# Editing a minibinder against a YCII-related domain

The target is a YCII-related domain-containing protein from Actinomycetes.

Target sequence: MAKYMLIIRTIDDVPSASETVDLDQLLDEVGRFNDALIRAGVLLAAEGLDPDPAESVVVDFTGDAPVVVDGLYGRSGSRFSGFYVLAVADRQEAVEWAKRMPRTKGAMIEIRRVTTLDEVAQVAGDNRWIAEERAWRESTGQL

Starting binder: GRSPAGRELMRQLRDFRIHGAAELSSDDARELRRAARRVARSDDAEDRAELKRLMKRLYRKSQQ

Predicted structure:
Amino acid sequence: MAKYMLIIRTIDDVPSASETVDLDQLLDEVGRFNDALIRAGVLLAAEGLDPDPAESVVVDFTGDAPVVVDGLYGRSGSRFSGFYVLAVADRQEAVEWAKRMPRTKGAMIEIRRVTTLDEVAQVAGDNRWIAEERAWRESTGQL
Amino acid sequence: GRSPAGRELMRQLRDFRIHGAAELSSDDARELRRAARRVARSDDAEDRAELKRLMKRLYRKSQQ
Repeated sequence: MAKYMLIIRTIDDVPSASETVDLDQLLDEVGRFNDALIRAGVLLAAEGLDPDPAESVVVDFTGDAPVVVDGLYGRSGSRFSGFYVLAVADRQEAVEWAKRMPRTKGAMIEIRRVTTLDEVAQVAGDNRWIAEERAWRESTGQL
Repeated sequence: GRSPAGRELMRQLRDFRIHGAAELSSDDARELRRAARRVARSDDAEDRAELKRLMKRLYRKSQQ
């Protein structure tokens, strides 16, 4: 099993061939999609992010010292609005789930594989910090 | 969540944020957050109805 993050992004000014549905219909379609993920046992997380810039900050390390800048990261019109994390067999399964997501105007789904602690250990070598994190994951069920 | 209706509305709000509210003005986003906080505190029917009406309005605006 591998973990994949499905990153929901919306691009402004992109023509859409999709029929506009009302909110109740959209929420029903999303509910059915989420239920399918749950019944398949693949859903680890699904969260929406607060679009209010007043609830966001960026800590910028690119200069000589950290600088805190209020607001959202990046340009408007391609914002990261929410995500799913799935436990699936492989990338192809993650793609097939993503294709079933209800469509909204300008939406794109960026699919990224979540690396494993074992992969980190193979590159960095096992050390006490990796061992401590592994123990924490096992004790909390976050594998 | 307190009542079944309140819990369902909160799930719908999450789904709205993921799929229906990708780009809101600061004023609209603040209004949505305030309405959601009222529901979280009171869980009364009028606050729930107000939040749902607000989500519908913001969704229609986003489709324009």

All structures and effects on binding described here are computed predictions, not laboratory measurements.

## Step 1: R to L at position 14, D to K at position 15

In the binder's first helix, R14 rests against target E47, while D15 touches target V30 and hydrogen-bonds to N34. What happens when one loses its charge and the other reverses it?

Prediction: The pair is strongly deleterious, leaving no reliable binding pose. Lost polar interactions may be responsible, but neither edit can be singled out. The starting binder remains the working design.

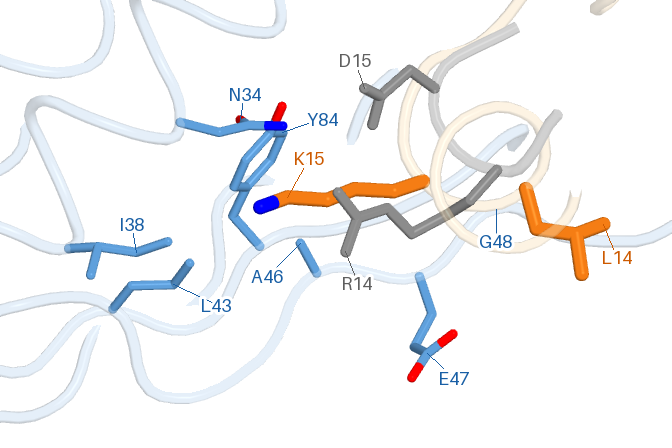
R to L at position 14 and D to K at position 15, overlaid on the earlier pose near target N34 and E47 (old side chains gray, new orange, target blue). Dashes in these pictures mark polar contacts in a single prediction; the text counts only contacts that most of the models share.

## Step 2: H to F at position 19

Binder H19 sits against target V30, Y84 and M101, hydrogen-bonding to Y84. How does a nonpolar ring compare?

Prediction: The edit is neutral and is not kept. F19 additionally reaches target L26 and T104 but cannot make the hydrogen bond, so gain and loss may cancel.

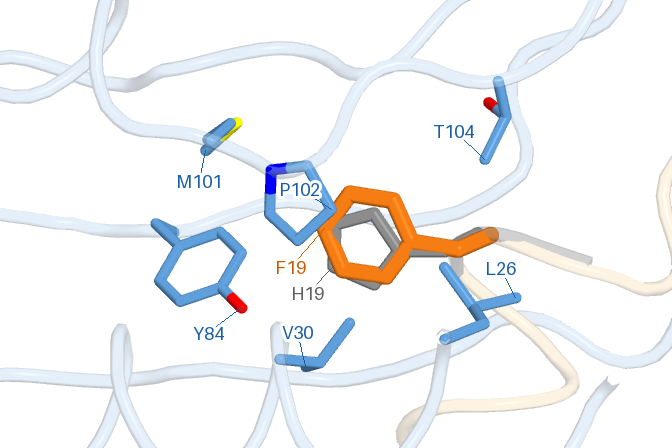
H to F at position 19, among target V30, Y84 and M101.

## Step 3: R to P at position 14, A to M at position 21

Binder R14 touches target E47, while A21, in the binder's loop, has no steady partner. What do proline and methionine do here?

Prediction: Together they are highly deleterious and are discarded. No dependable complex emerges. Proline tends to break helices, making it a suspect, though methionine may contribute.

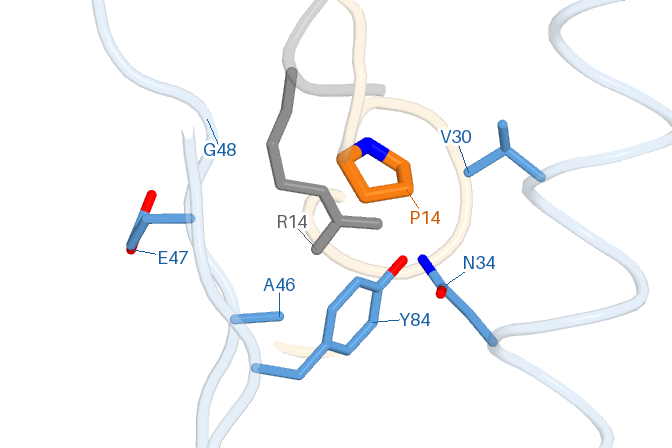
R to P at position 14, near target A46 and E47.

## Step 4: D to N at position 15, A to I at position 29

Binder D15 meets target V30 and N34, and A29, in the binder's second helix, meets target P51 and D52. What follows from neutralizing the first and enlarging the second?

Prediction: A large deleterious effect rules out the pair, and the binder's placement becomes uncertain. Asparagine may pair differently with target N34, or branched isoleucine may fit the helix poorly.

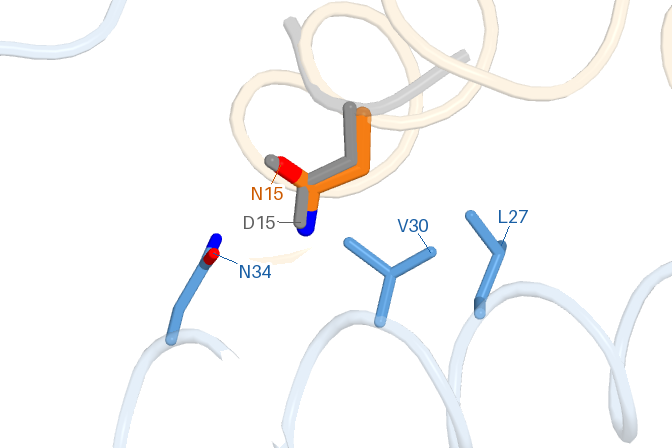
D to N at position 15, beside target V30 and N34.

## Step 5: R to Y at position 17, K to R at position 56

Binder R17 lies against target G48. In the binder's third helix, K56 touches target L23 and forms a salt bridge with D24. How do the replacements fare?

Prediction: The combination is beneficial and becomes the working design. Y17 extends to target P51, while R56 preserves the lysine's contacts. Binder S26 also gains a hydrogen bond to target D52, and binder R33 a salt bridge to target D50. Aromatic rings pack well against proline, a plausible explanation, although either edit could contribute.

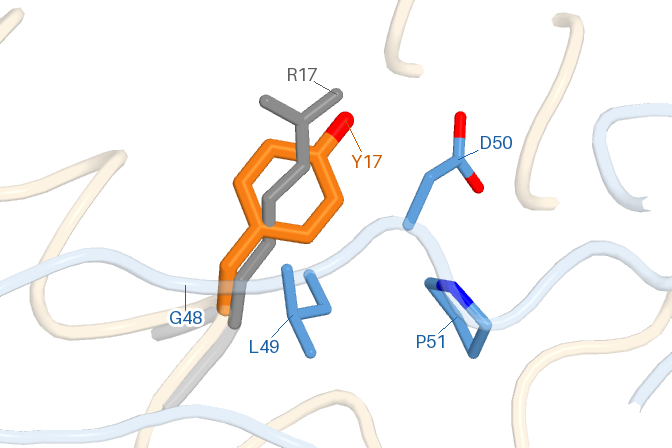
R to Y at position 17, along target G48 to P51.

## Step 6: Y to S at position 17

Binder Y17 covers target G48 and P51. What if a small polar residue takes its place?

Prediction: Serine is deleterious, so tyrosine stays. S17 reaches only target G48, supporting the idea that the ring's contact with P51 matters.

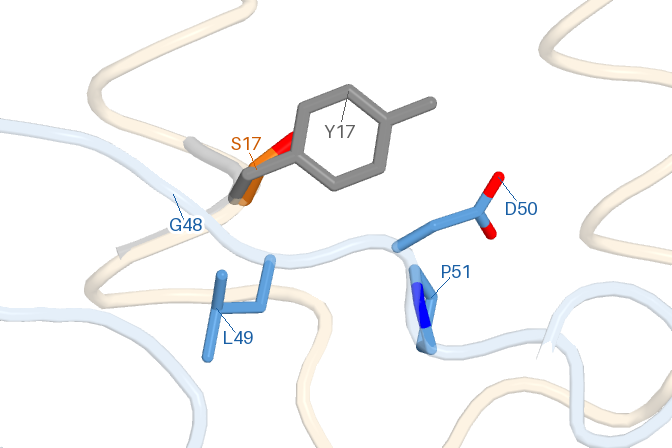
Y to S at position 17, near target G48 and P51.

## Step 7: I to Y at position 18

Binder I18 nestles against target A46, E47, G48 and Y84, and its backbone hydrogen-bonds to target S81. How does this site respond to more bulk?

Prediction: Tyrosine is severely deleterious and is rejected. No convincing pose remains, possibly because the ring cannot fit where the backbone approaches the target so closely.

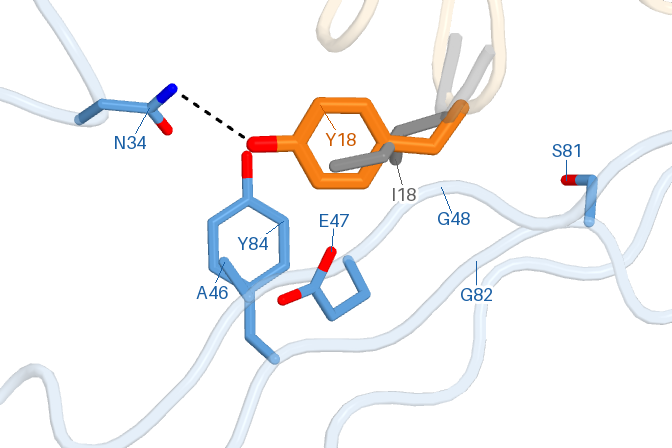
I to Y at position 18, near target G48, S81 and Y84.

## Step 8: D to S at position 15, F to Y at position 16

Binder D15 engages target V30 and N34, and binder F16 leans on target L23. What comes of shortening one and adding a hydroxyl to the other?

Prediction: The effect is strongly deleterious, and neither edit is kept. Without a trustworthy pose, the reasons are tentative: serine may fall short of target N34, or the tyrosine hydroxyl may be buried unpaired.

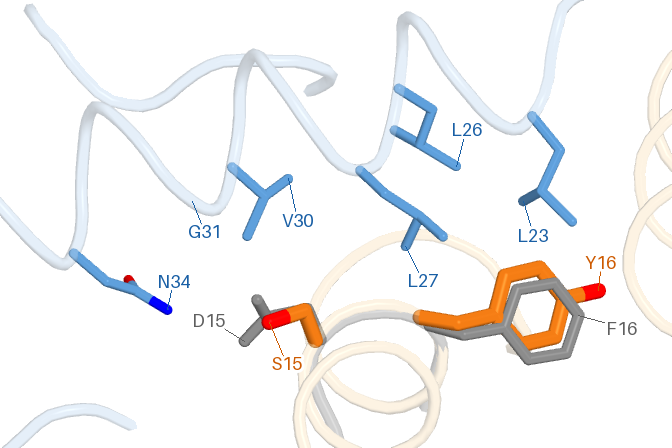
D to S at position 15 and F to Y at position 16, near target L23, V30 and N34.

## Step 9: I to A at position 18

Binder I18 still contacts target A46 through G48 and Y84, with a backbone bond to S81. What does trimming it to a methyl group do?

Prediction: Alanine is beneficial and joins the working design. A18 gives up the packing but keeps the backbone bond, while binder Y17 gains target L49 and binder H19 gains target I8. Alongside step 7, this suggests a tight site where a smaller residue lets its neighbors settle in.

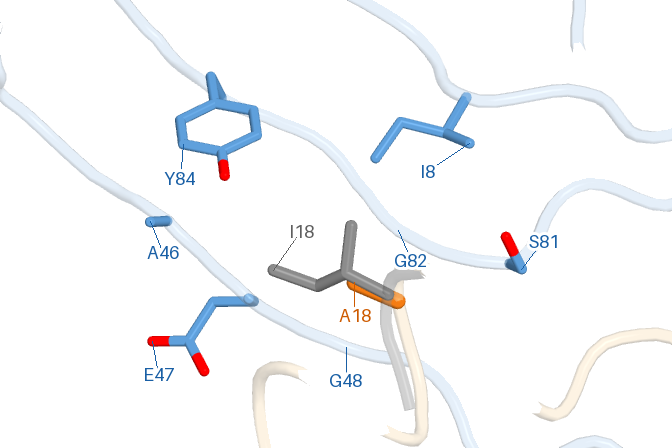
I to A at position 18, near target I8, S81 and Y84.

## Step 10: Q to R at position 12, D to V at position 15

Binder Q12 touches target L27, one helical turn from binder D15 and its partners, target V30 and N34. How do arginine and valine compare?

Prediction: The pair is sharply deleterious and is dropped. R12 keeps target L27, bonds to the D24 backbone and forms a salt bridge with D28. V15 touches target L27 and V30 but loses the N34 hydrogen bond, and binder R14 and Y17 also shed contacts. These losses may outweigh the gains.

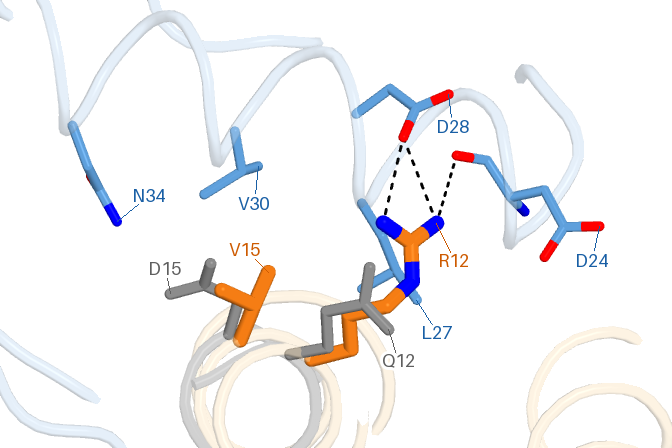
Q to R at position 12 and D to V at position 15, near target L27, D28 and N34.

## Step 11: H to Y at position 19, A to L at position 29

Binder H19 contacts target I8, V30, Y84 and M101, while binder A29 touches target D52. What happens when both grow?

Prediction: The result is neutral, leaving the working design unchanged. Y19 keeps the hydrogen bond to target Y84 and adds L26, P102 and T104, while L29 adds target P51. Hydrogen bonds to target N34 and D52 disappear elsewhere, perhaps offsetting the extra packing.

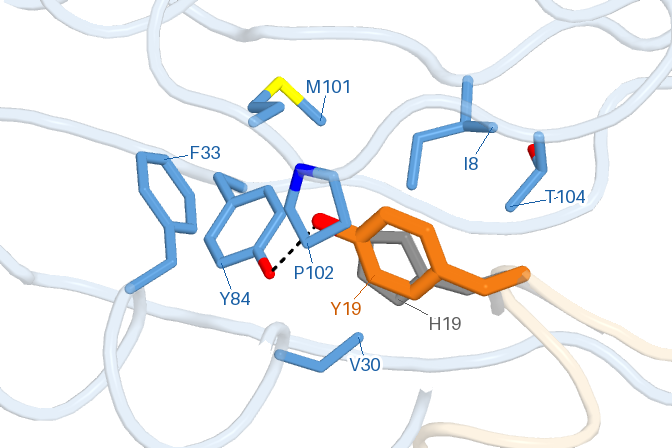
H to Y at position 19, near target Y84, P102 and T104.

## Step 12: R to K at position 30, R to K at position 33

Binder R30 only grazes target D52, whereas binder R33 forms salt bridges with target D50, D52 and E55. Are lysine and arginine interchangeable here?

Prediction: The swap is deleterious, so both arginines stay. K30 remains peripheral and K33 retains the salt bridges, but its packing shifts from target E55 to D52, and binder Y17 loses target L49 and D50. Arginine's broad charged group may seat the binder better.

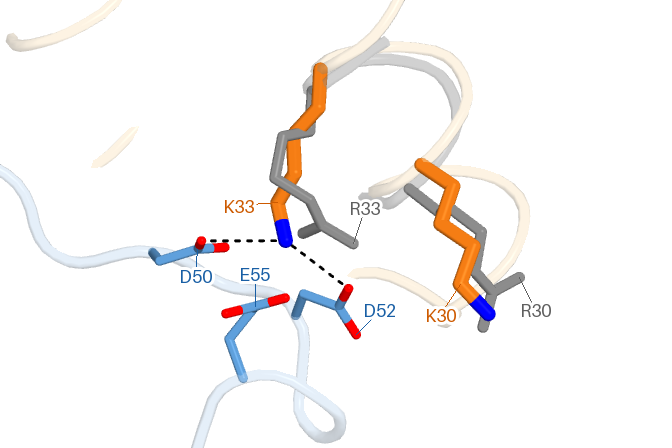
R to K at positions 30 and 33, near target D50, D52 and E55.

## Step 13: H to Y at position 19, E to R at position 23

Binder H19 occupies the pocket around target Y84, and E23, in the binder's loop, lies near the similarly negative target D12. How does tyrosine fare alongside a charge reversal?

Prediction: These edits are beneficial, and both are carried forward. Y19 keeps the bond to target Y84 and adds P102 and T104. R23 forms a salt bridge with target D12 and bonds to the I11 backbone, though it approaches positive K105. Turning repulsion into attraction probably helps, but neither edit is tested alone.

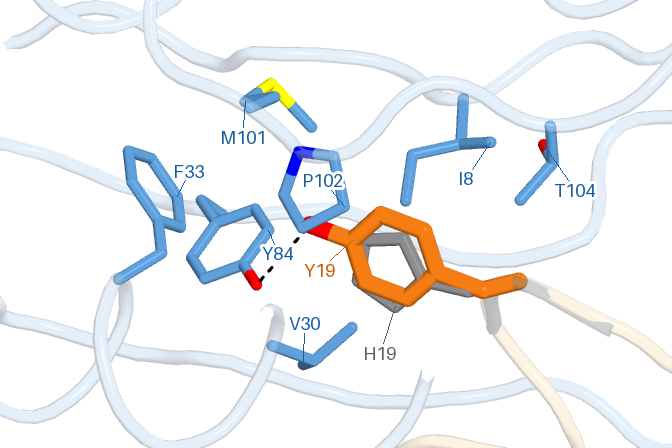
H to Y at position 19, among target I8, Y84 and P102.

## Step 14: F to L at position 16, Y to F at position 17

Binder F16 rests on target L23, and binder Y17 spans target G48 through P51. What is the effect of slimming both?

Prediction: The outcome is deleterious, and the working design stands. L16 merely brushes target L23 and L27, while F17 loses target L49 and D50. Reduced coverage at either position could be responsible.

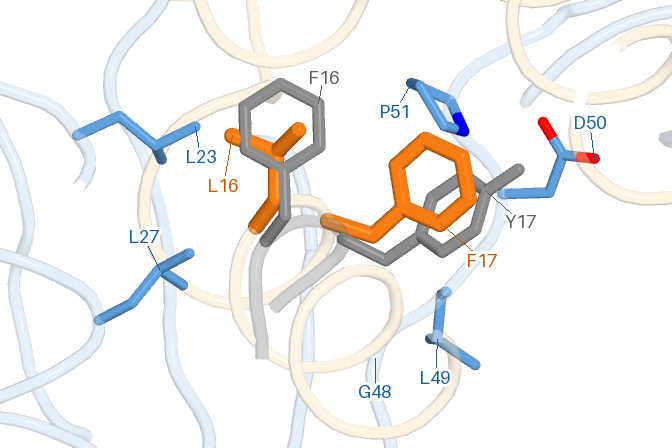
F to L at position 16 and Y to F at position 17, near target L23, D50 and P51.

## Step 15: Q to H at position 12, R to L at position 14

Binder Q12 touches target L27, and binder R14 lies along target A46 and E47. What do histidine and leucine bring?

Prediction: They are strongly deleterious and are set aside, with no reliable pose found. As in steps 1 and 3, removing a positive charge near target E47 may matter, but another edit accompanies it each time.

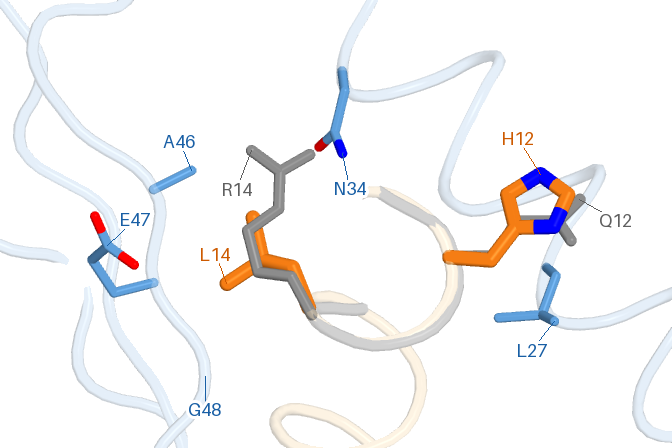
Q to H at position 12 and R to L at position 14, overlaid on the earlier pose near target L27 and E47.

## Step 16: M to F at position 55

M55, in the binder's third helix, contacts target L23. How does a rigid ring compare with this flexible chain?

Prediction: Phenylalanine is highly deleterious, so methionine remains. F55 still touches target L23, but binder K52 loses its salt bridge to target D24. The contacts do not fully explain so large an effect.

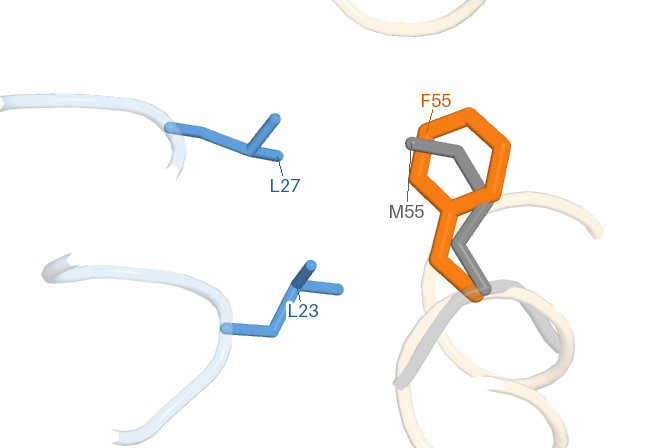
M to F at position 55, near target L23 and L27.

## The resulting design

The best design combines the edits from steps 5, 9 and 13 and is predicted to bind far better than the start.

Final binder: GRSPAGRELMRQLRDFYAYGAARLSSDDARELRRAARRVARSDDAEDRAELKRLMRRLYRKSQQ

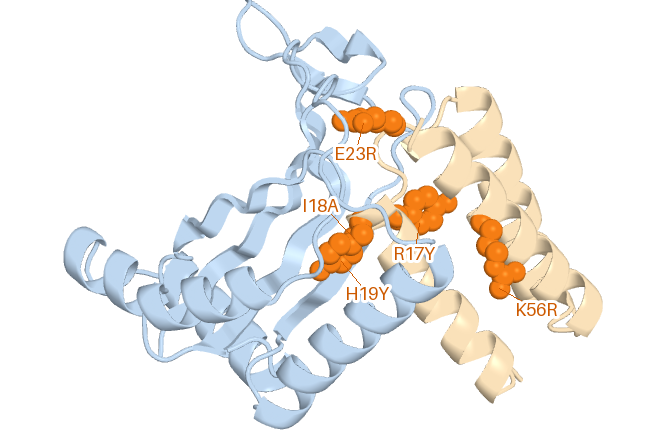
The final complex, with the target pale blue, the binder pale orange and changed side chains as orange spheres.

## What this target wants from a binder

In the binder's first helix, the predictions favor tyrosine at 17 along target G48 to P51, and small alanine at 18 with its backbone bonded to target S81. Position 19 accepts several rings beside target Y84, with tyrosine in the best design. Binder Q12, R14, D15 and F16 look worth preserving, although they change only in paired edits. Every variant replacing R14 or D15 fares far worse.

Elsewhere, the predictions favor positive binder residues facing target acids: R23 at D12, R33 at D50, D52 and E55, and K52 and R56 at D24. Binder F16, M55 and Y59 supply packing around target L23.

They argue against bulky rings at binder positions 18 and 55, serine at 17, and exchanging the arginines at 30 and 33 together for lysine.